Client: The target is the Clostridium protein containing a putative MazG NTP pyrophosphohydrolase catalytic core domain. The site is a mostly helical surface with aromatic, polar and charged side chains, and the binder is a 70-residue minibinder.

Target sequence: MELYKVYVSYKELNKEYVEYIEGILDKKIQDNSDIKITEKLNKFKNAFEELKVKSDEIDIDEKDKENLKDLQYLIVDAIFISYDLINFYTNNHIERFKMRITNYINKIRRVEHNLI

Starting binder: MSEELEFFLSEVIDFIEFVYNFYRLEGGIPKRLIRQIRDYLEELEKYIGESPEARKLYEELKKILREFSQ

Here is the predicted structure of the unmutated complex.
């Protein structure tokens, strides 16, 4: 029950996240001047971090422990890219910022093809 | 090296960094991550004969499986 709720929350959040960061690629940004990007990335990072905390608090049945670990991998991956994107953007590493987005989206789509 | 291969190898580099960071923080590699490593190994294998960079990343991922997946 609790595991399913966290999993659904992750899927909805990551769908919004992927749509948002993919949309950044279309904007052809050239510098770190858009404070809305930083603010939005921080909101996503905080949401994924909160979801990780919830996942750590689940009283999990033995049969579901491996599925919980798989979910936690997905959540942690989203946290790591969020940290990287904020760091690259705020330090004006715009090309690395764009490449990190592209790499995450391509990786997720390989995995999602098999999950969904 | 083709542009498509360059993008793929960059993706693999980011993935390897994530795997090391995840292992450091969580102490284990779950089934989904192991499967993902194997999927990358299969794709890399197509290029190891022609790309020293692909071979280097291939060997790094094989090392990760040997050391962290047990």
């Amino acid at each position: 029950m609790e595991l399913y709720k966290v999993y659904v929350s992750y899927k909805e959040l990551n769908k919004e996240y992927v749509e948002y960061i993919e949309g950044i690629l279309d904007k052809k940004i050239q510098d770190n001047s858009d404070i809305k990007i930083t603010e939005k990335l921080n909101k996503f990072k905080n949401a994924f971090e909160e979801l990780k905390v919830k996942s750590d608090e689940i009283d999990i049945d033995e049969k579901d422990k491996e599925n919980l670990k798989d979910l936690q991998y997905l959540i942690v991956d989203a946290i790591f890219i969020s940290y990287d994107l904020i760091n690259f953007y705020t330090n004006n590493h715009i090309e690395r910022f764009k490449m990190r987005i592209t790499n995450y989206i391509n990786k997720i789509r390989r995995v999602e093809h098999n999950l969904i | 090296m083709s542009e498509e291969l360059e993008f793929f190898l960059s993706e693999v580099i980011d993935f390897i960094e994530f795997v090391y960071n995840f292992y450091r923080l969580e102490g284990g590699i779950p089934k989904r991550l192991i499967r993902q490593i194997r999927d990358y190994l299969e794709e890399l294998e197509k290029y190891i004969g022609e790309s020293p960079e692909a071979r280097k990343l291939y060997e790094e991922l094989k090392k990760i499986l040997r050391e962290f997946s047990q």

Consultant: The structures and outcomes discussed here come from a structural model, so they are plausible predictions that no measurement has checked.

Client: What does F22->L do in the binder's first helix?

Consultant: Computed binding goes down. F22 rests against target Y73 and V76, and the leucine variant cannot be placed reliably on the target. Leucine is still hydrophobic, so this spot probably needs the broad face of an aromatic ring. The starting design remains the current lead.

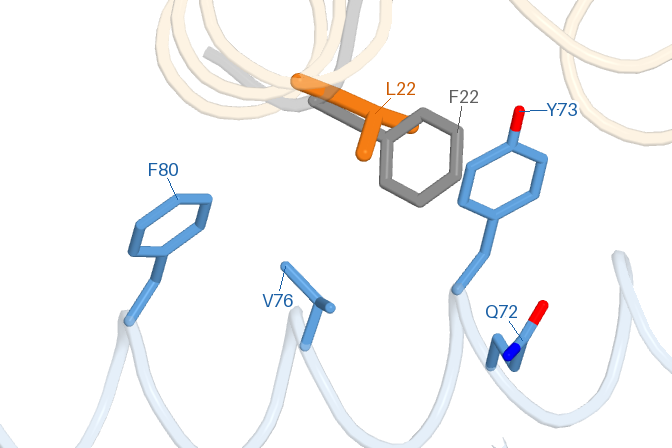
F22->L near target Y73, V76 and F80, with the old side chain in gray, the new one in orange and target residues in blue. Here and below, any dashes link polar atoms that lie close in one sampled model; only those that persist from model to model count as bonds in the text.

Client: And F8->L, earlier in that helix?

Consultant: This swap is predicted to destabilize the complex. F8 lies against target R110, while leucine leaves the binding geometry uncertain. A ring can stack on arginine's flat, charged end, which may be what leucine fails to replace. F8 stays.

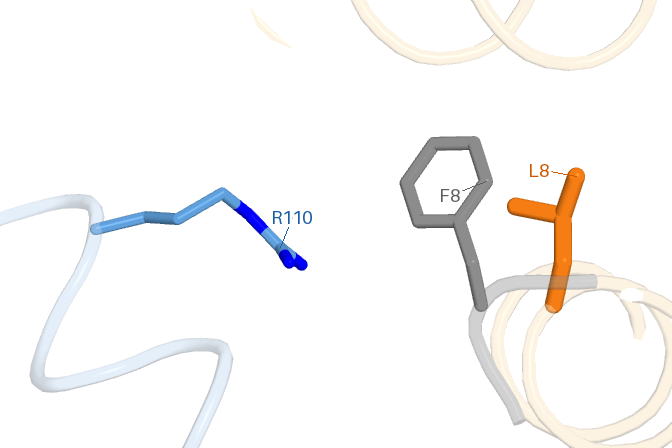
F8->L beside target R110.

Client: What about reversing a charge with E11->K?

Consultant: Predicted affinity decreases. In the first helix, E11 forms a salt bridge with target R110 and touches N103 and N106. No dependable arrangement emerges with lysine, plausibly because an attraction to R110 becomes a repulsion. The swap is dropped.

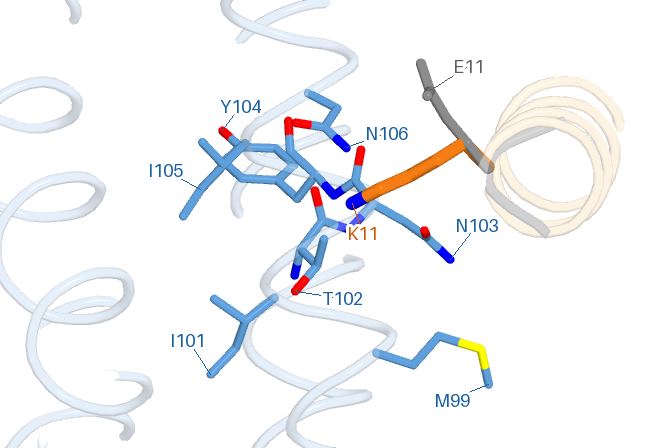
E11->K, overlaid on the earlier design's pose, near target T102, N103 and N106.

Client: How does R32->W fare in the second helix?

Consultant: It lowers computed binding. R32 makes a backbone hydrogen bond with target D70 and lies against D70, Y73, L74 and L115. The variant has no clear docking position. A rigid, bulky tryptophan may fit less well than a flexible, positive side chain beside acidic D70. The current lead keeps R32.

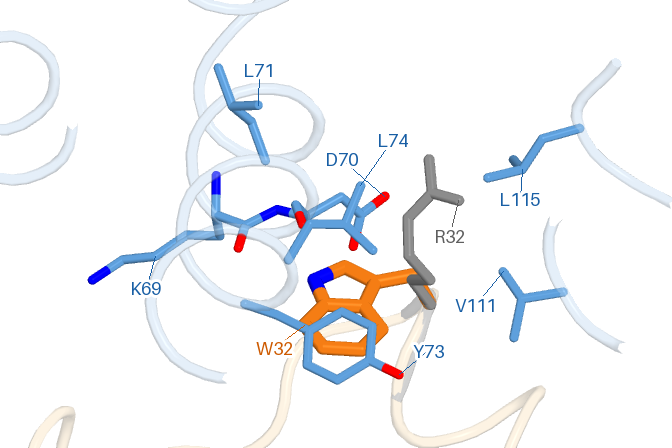
R32->W, overlaid on the earlier design's pose, among target D70, Y73, L74 and L115.

Client: What happens with S10->Y in the first helix?

Consultant: The complex is predicted to be less stable. S10 hydrogen bonds with target N103, through both backbone and side-chain contacts. With tyrosine the binder's placement becomes doubtful, perhaps because the large ring crowds a close polar contact. Serine is retained.

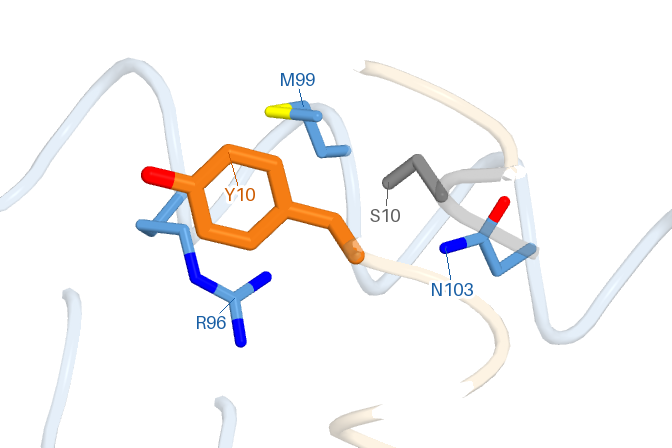
S10->Y near target R96, M99 and N103.

Client: And E11->D?

Consultant: Computed binding falls, so E11 stays. Aspartate keeps the negative charge, yet the model finds no convincing complex. Being one carbon shorter, it probably cannot reach target R110 while lying along N103 and N106 as glutamate does.

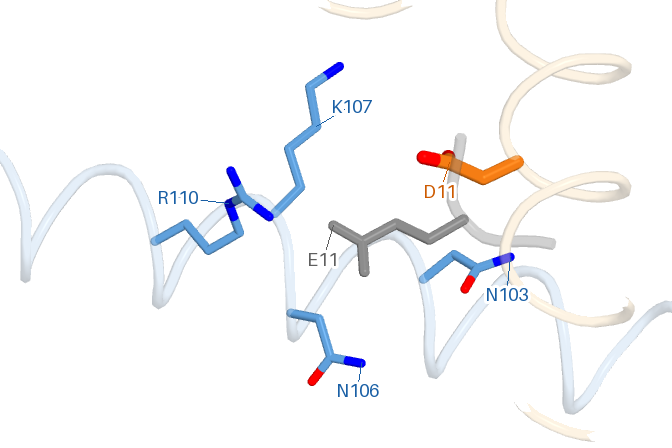
E11->D with target N103, N106, K107 and R110.

Client: What does F7->Q do in the first helix?

Consultant: Predicted affinity increases greatly. F7 only grazes target N103, whereas glutamine hydrogen bonds to it. An amide likely suits this polar patch better than a hydrophobic ring that is hardly used. Elsewhere, binder R32 loses contact with target L74. This variant becomes the current lead.

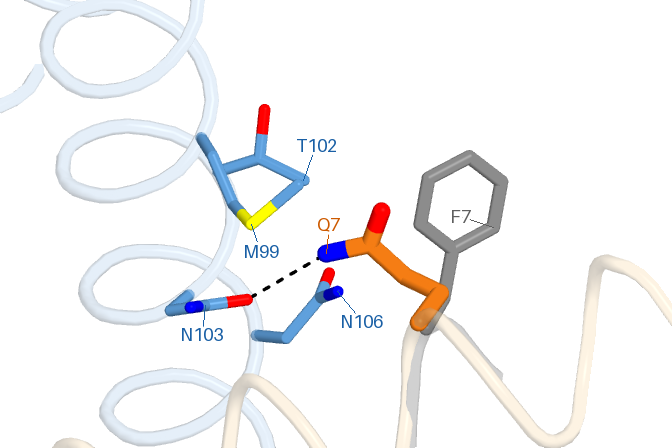
F7->Q near target M99, T102, N103 and N106.

Client: With Q7 in place, what about L25->D?

Consultant: Computed binding is essentially unchanged. L25, late in the first helix, touches target F80, while aspartate makes no lasting contact with the target. Binder R32 also regains its contact with target L74. The leucine contact appears dispensable, but the swap offers no clear gain and is not carried forward.

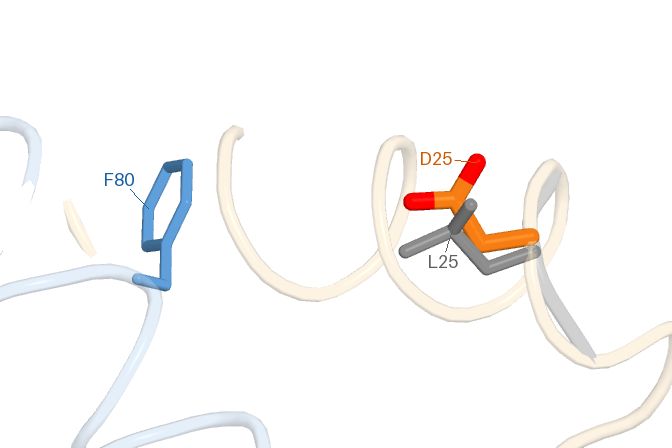
L25->D beside target F80.

Client: How about D14->A, in the middle of the first helix?

Consultant: It is predicted to destabilize the complex severely. D14 forms a salt bridge with target R96 and both touches and hydrogen bonds to N103. Alanine's methyl group can supply neither polar interaction, which likely explains why the variant has no well-defined placement. D14 stays.

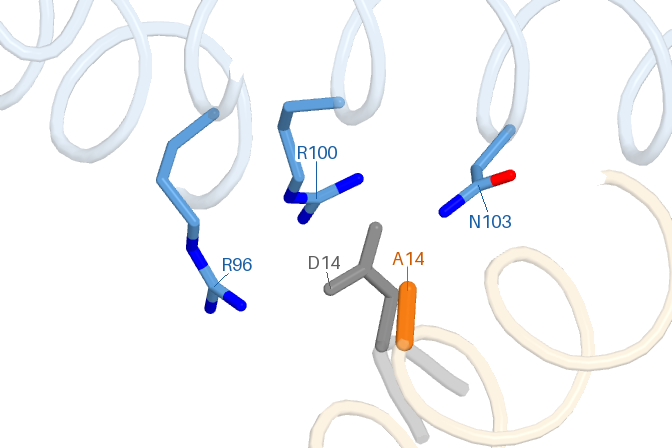
D14->A near target R96, R100 and N103.

Client: And D14->Q?

Consultant: Computed binding drops sharply, and the swap is set aside. Glutamine could in principle hydrogen bond to target N103, but it is longer and has no charge to pair with R96. Its bound arrangement is unresolved, which suggests that polarity alone cannot substitute for aspartate.

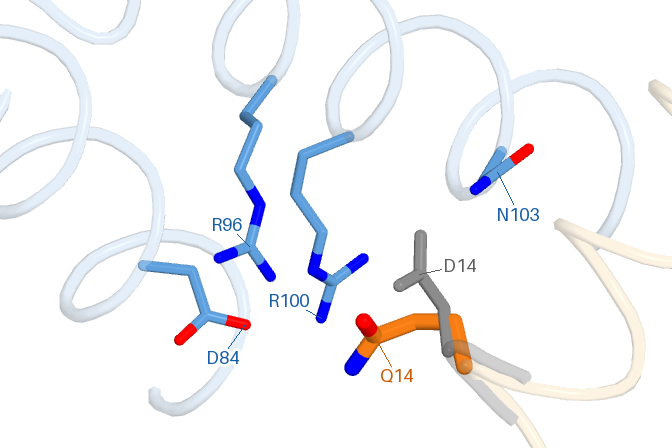
D14->Q among target D84, R96, R100 and N103.

Client: What comes of E11->A?

Consultant: A large decrease in predicted affinity. Alanine lacks both the charge that pairs with target R110 and the length that reaches N103 and N106. Those losses probably account for the absence of a trustworthy complex, and the current lead is unchanged.

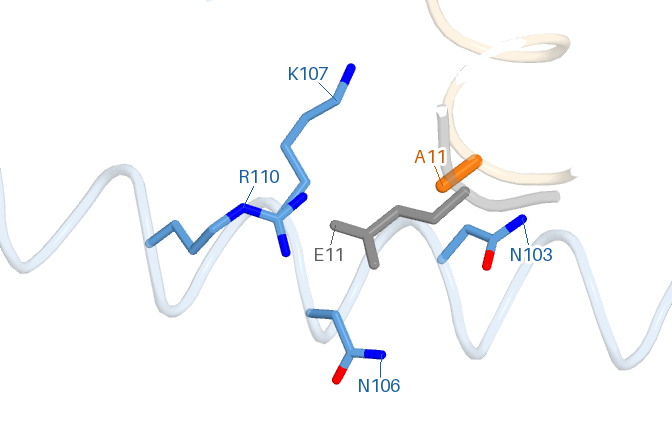
E11->A facing target N103, N106, K107 and R110.

Client: What about N21->R, farther along the first helix?

Consultant: This swap is predicted to stabilize the complex substantially. N21 touches target F80; arginine keeps that contact and adds a salt bridge to D84. It also comes close to the target's positive R100, but the new pairing seems to outweigh any repulsion. Binder R32 touches target L74 again. The current lead now carries F7->Q/N21->R.

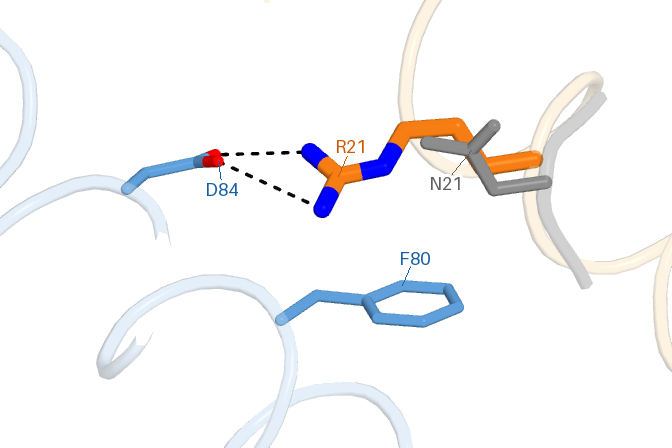
N21->R beside target F80 and D84.

Client: On that background, what does E11->S do?

Consultant: Computed binding goes down steeply. Serine can form hydrogen bonds, but it is short and neutral, so it cannot reproduce glutamate's salt bridge to target R110. That may be why the model cannot settle on a placement. Glutamate is kept.

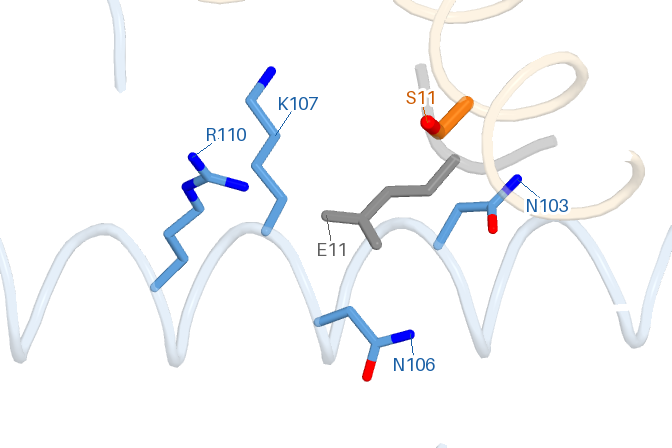
E11->S near target N103, N106, K107 and R110.

Client: And F22->Y?

Consultant: Predicted affinity increases, and Y22 joins the current lead. Tyrosine sits against target Y73 and V76 just as phenylalanine does, which fits the aromatic preference suggested by the leucine variant. Elsewhere, binder K31 gains a backbone hydrogen bond with target D70, and binder R32 loses its contact with target L74. The added hydroxyl has no evident partner, so the local contacts do not explain the gain; a small shift in seating may contribute.

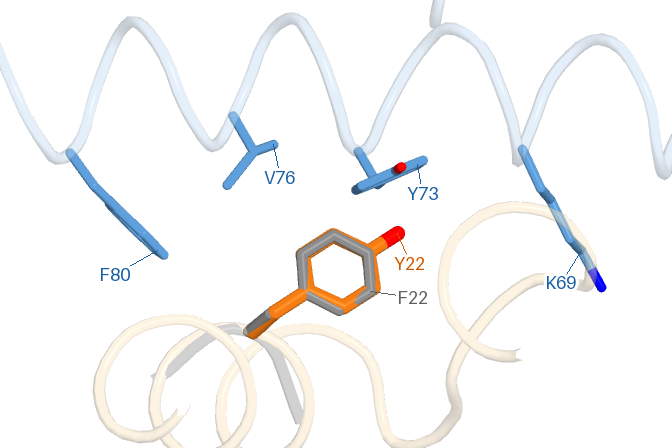
F22->Y among target K69, Y73, V76 and F80.

Client: How does R21->Y compare?

Consultant: The modelled complex is much less stable. Tyrosine touches target V76 and F80 and removes the like charge near R100, but gives up the salt bridge to D84. Binder K31 also loses its backbone hydrogen bond with target D70. Binder D14 gains contact and a salt bridge with target R100, apparently too little to compensate. Pairing with D84 seems worth more than extra ring contact, so R21 stays.

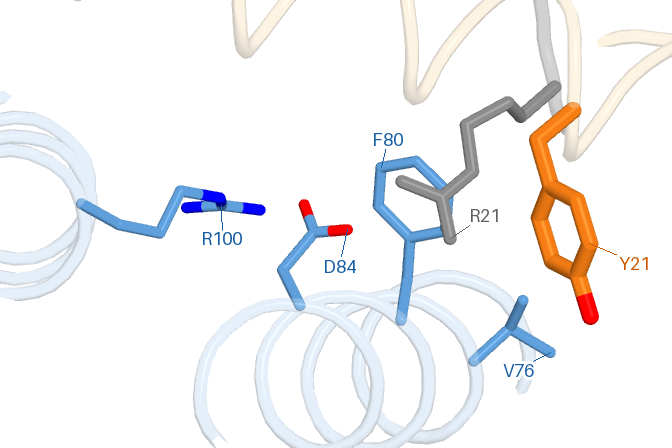
R21->Y near target V76, F80, D84 and R100.

Client: What about E11->N?

Consultant: Predicted affinity decreases markedly. In the current lead, E11 lies along target N103, N106 and K107 and pairs with R110. The asparagine variant yields no reliable complex, probably because a shorter, neutral amide is a poor match for this positive patch. The swap is not kept.

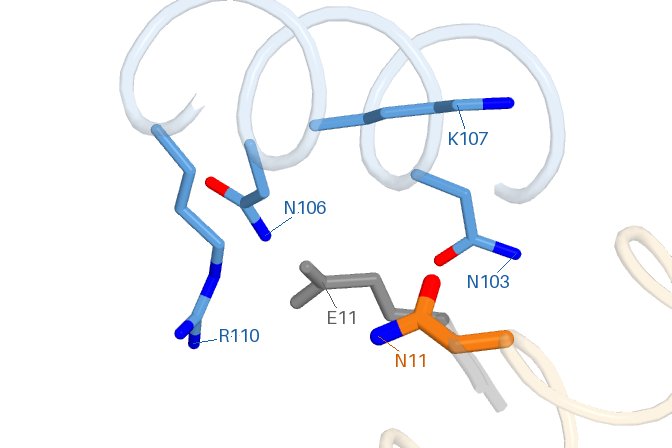
E11->N with target N103, N106, K107 and R110.

Client: Which design comes out best overall?

Consultant: The variant carrying F7->Q/N21->R/F22->Y. Its computed binding is far above that of the starting design, and its interface is predicted with confidence.

Final binder: MSEELEQFLSEVIDFIEFVYRYYRLEGGIPKRLIRQIRDYLEELEKYIGESPEARKLYEELKKILREFSQ

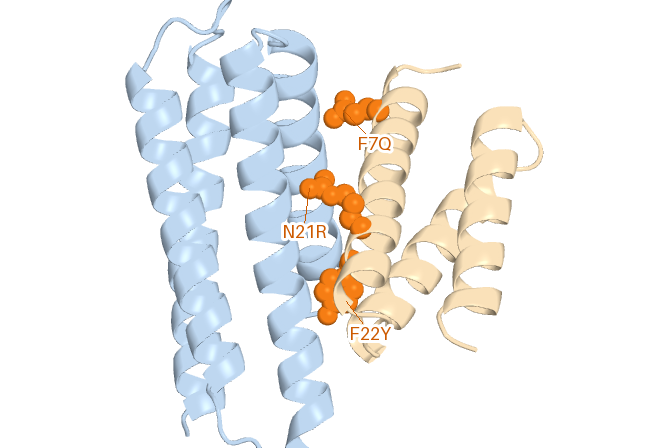
The whole final complex, with the target in pale blue, the binder in pale orange and the side chains of F7->Q/N21->R/F22->Y as orange spheres.

Client: So what does this target want from a binder?

Consultant: The predictions favor a first helix whose charges complement the target's: glutamate at binder position 11 for R110, aspartate at 14 for R96, and arginine at 21 for D84. Near target N103, they favor a small serine at 10 and glutamine over phenylalanine at 7, although the Q7 hydrogen bond is not among the final design's contacts.

Aromatic rings are preferred at binder position 8, against target R110, and at 22, against target Y73 and V76, where tyrosine does best of the residues tried. Binder F18 spans target Y73, V76, D77 and F80, but no swap tests its importance. In the loop and second helix, binder P30, K31, R32, L33 and Q36 gather around target D70 and Y73, with arginine preferred to tryptophan at 32.

The predictions argue against shortening, neutralizing or reversing the charge of binder E11, removing the charge of D14 or R21, trading the rings at 8 or 22 for leucine, and placing bulky aromatics at 10 or 32.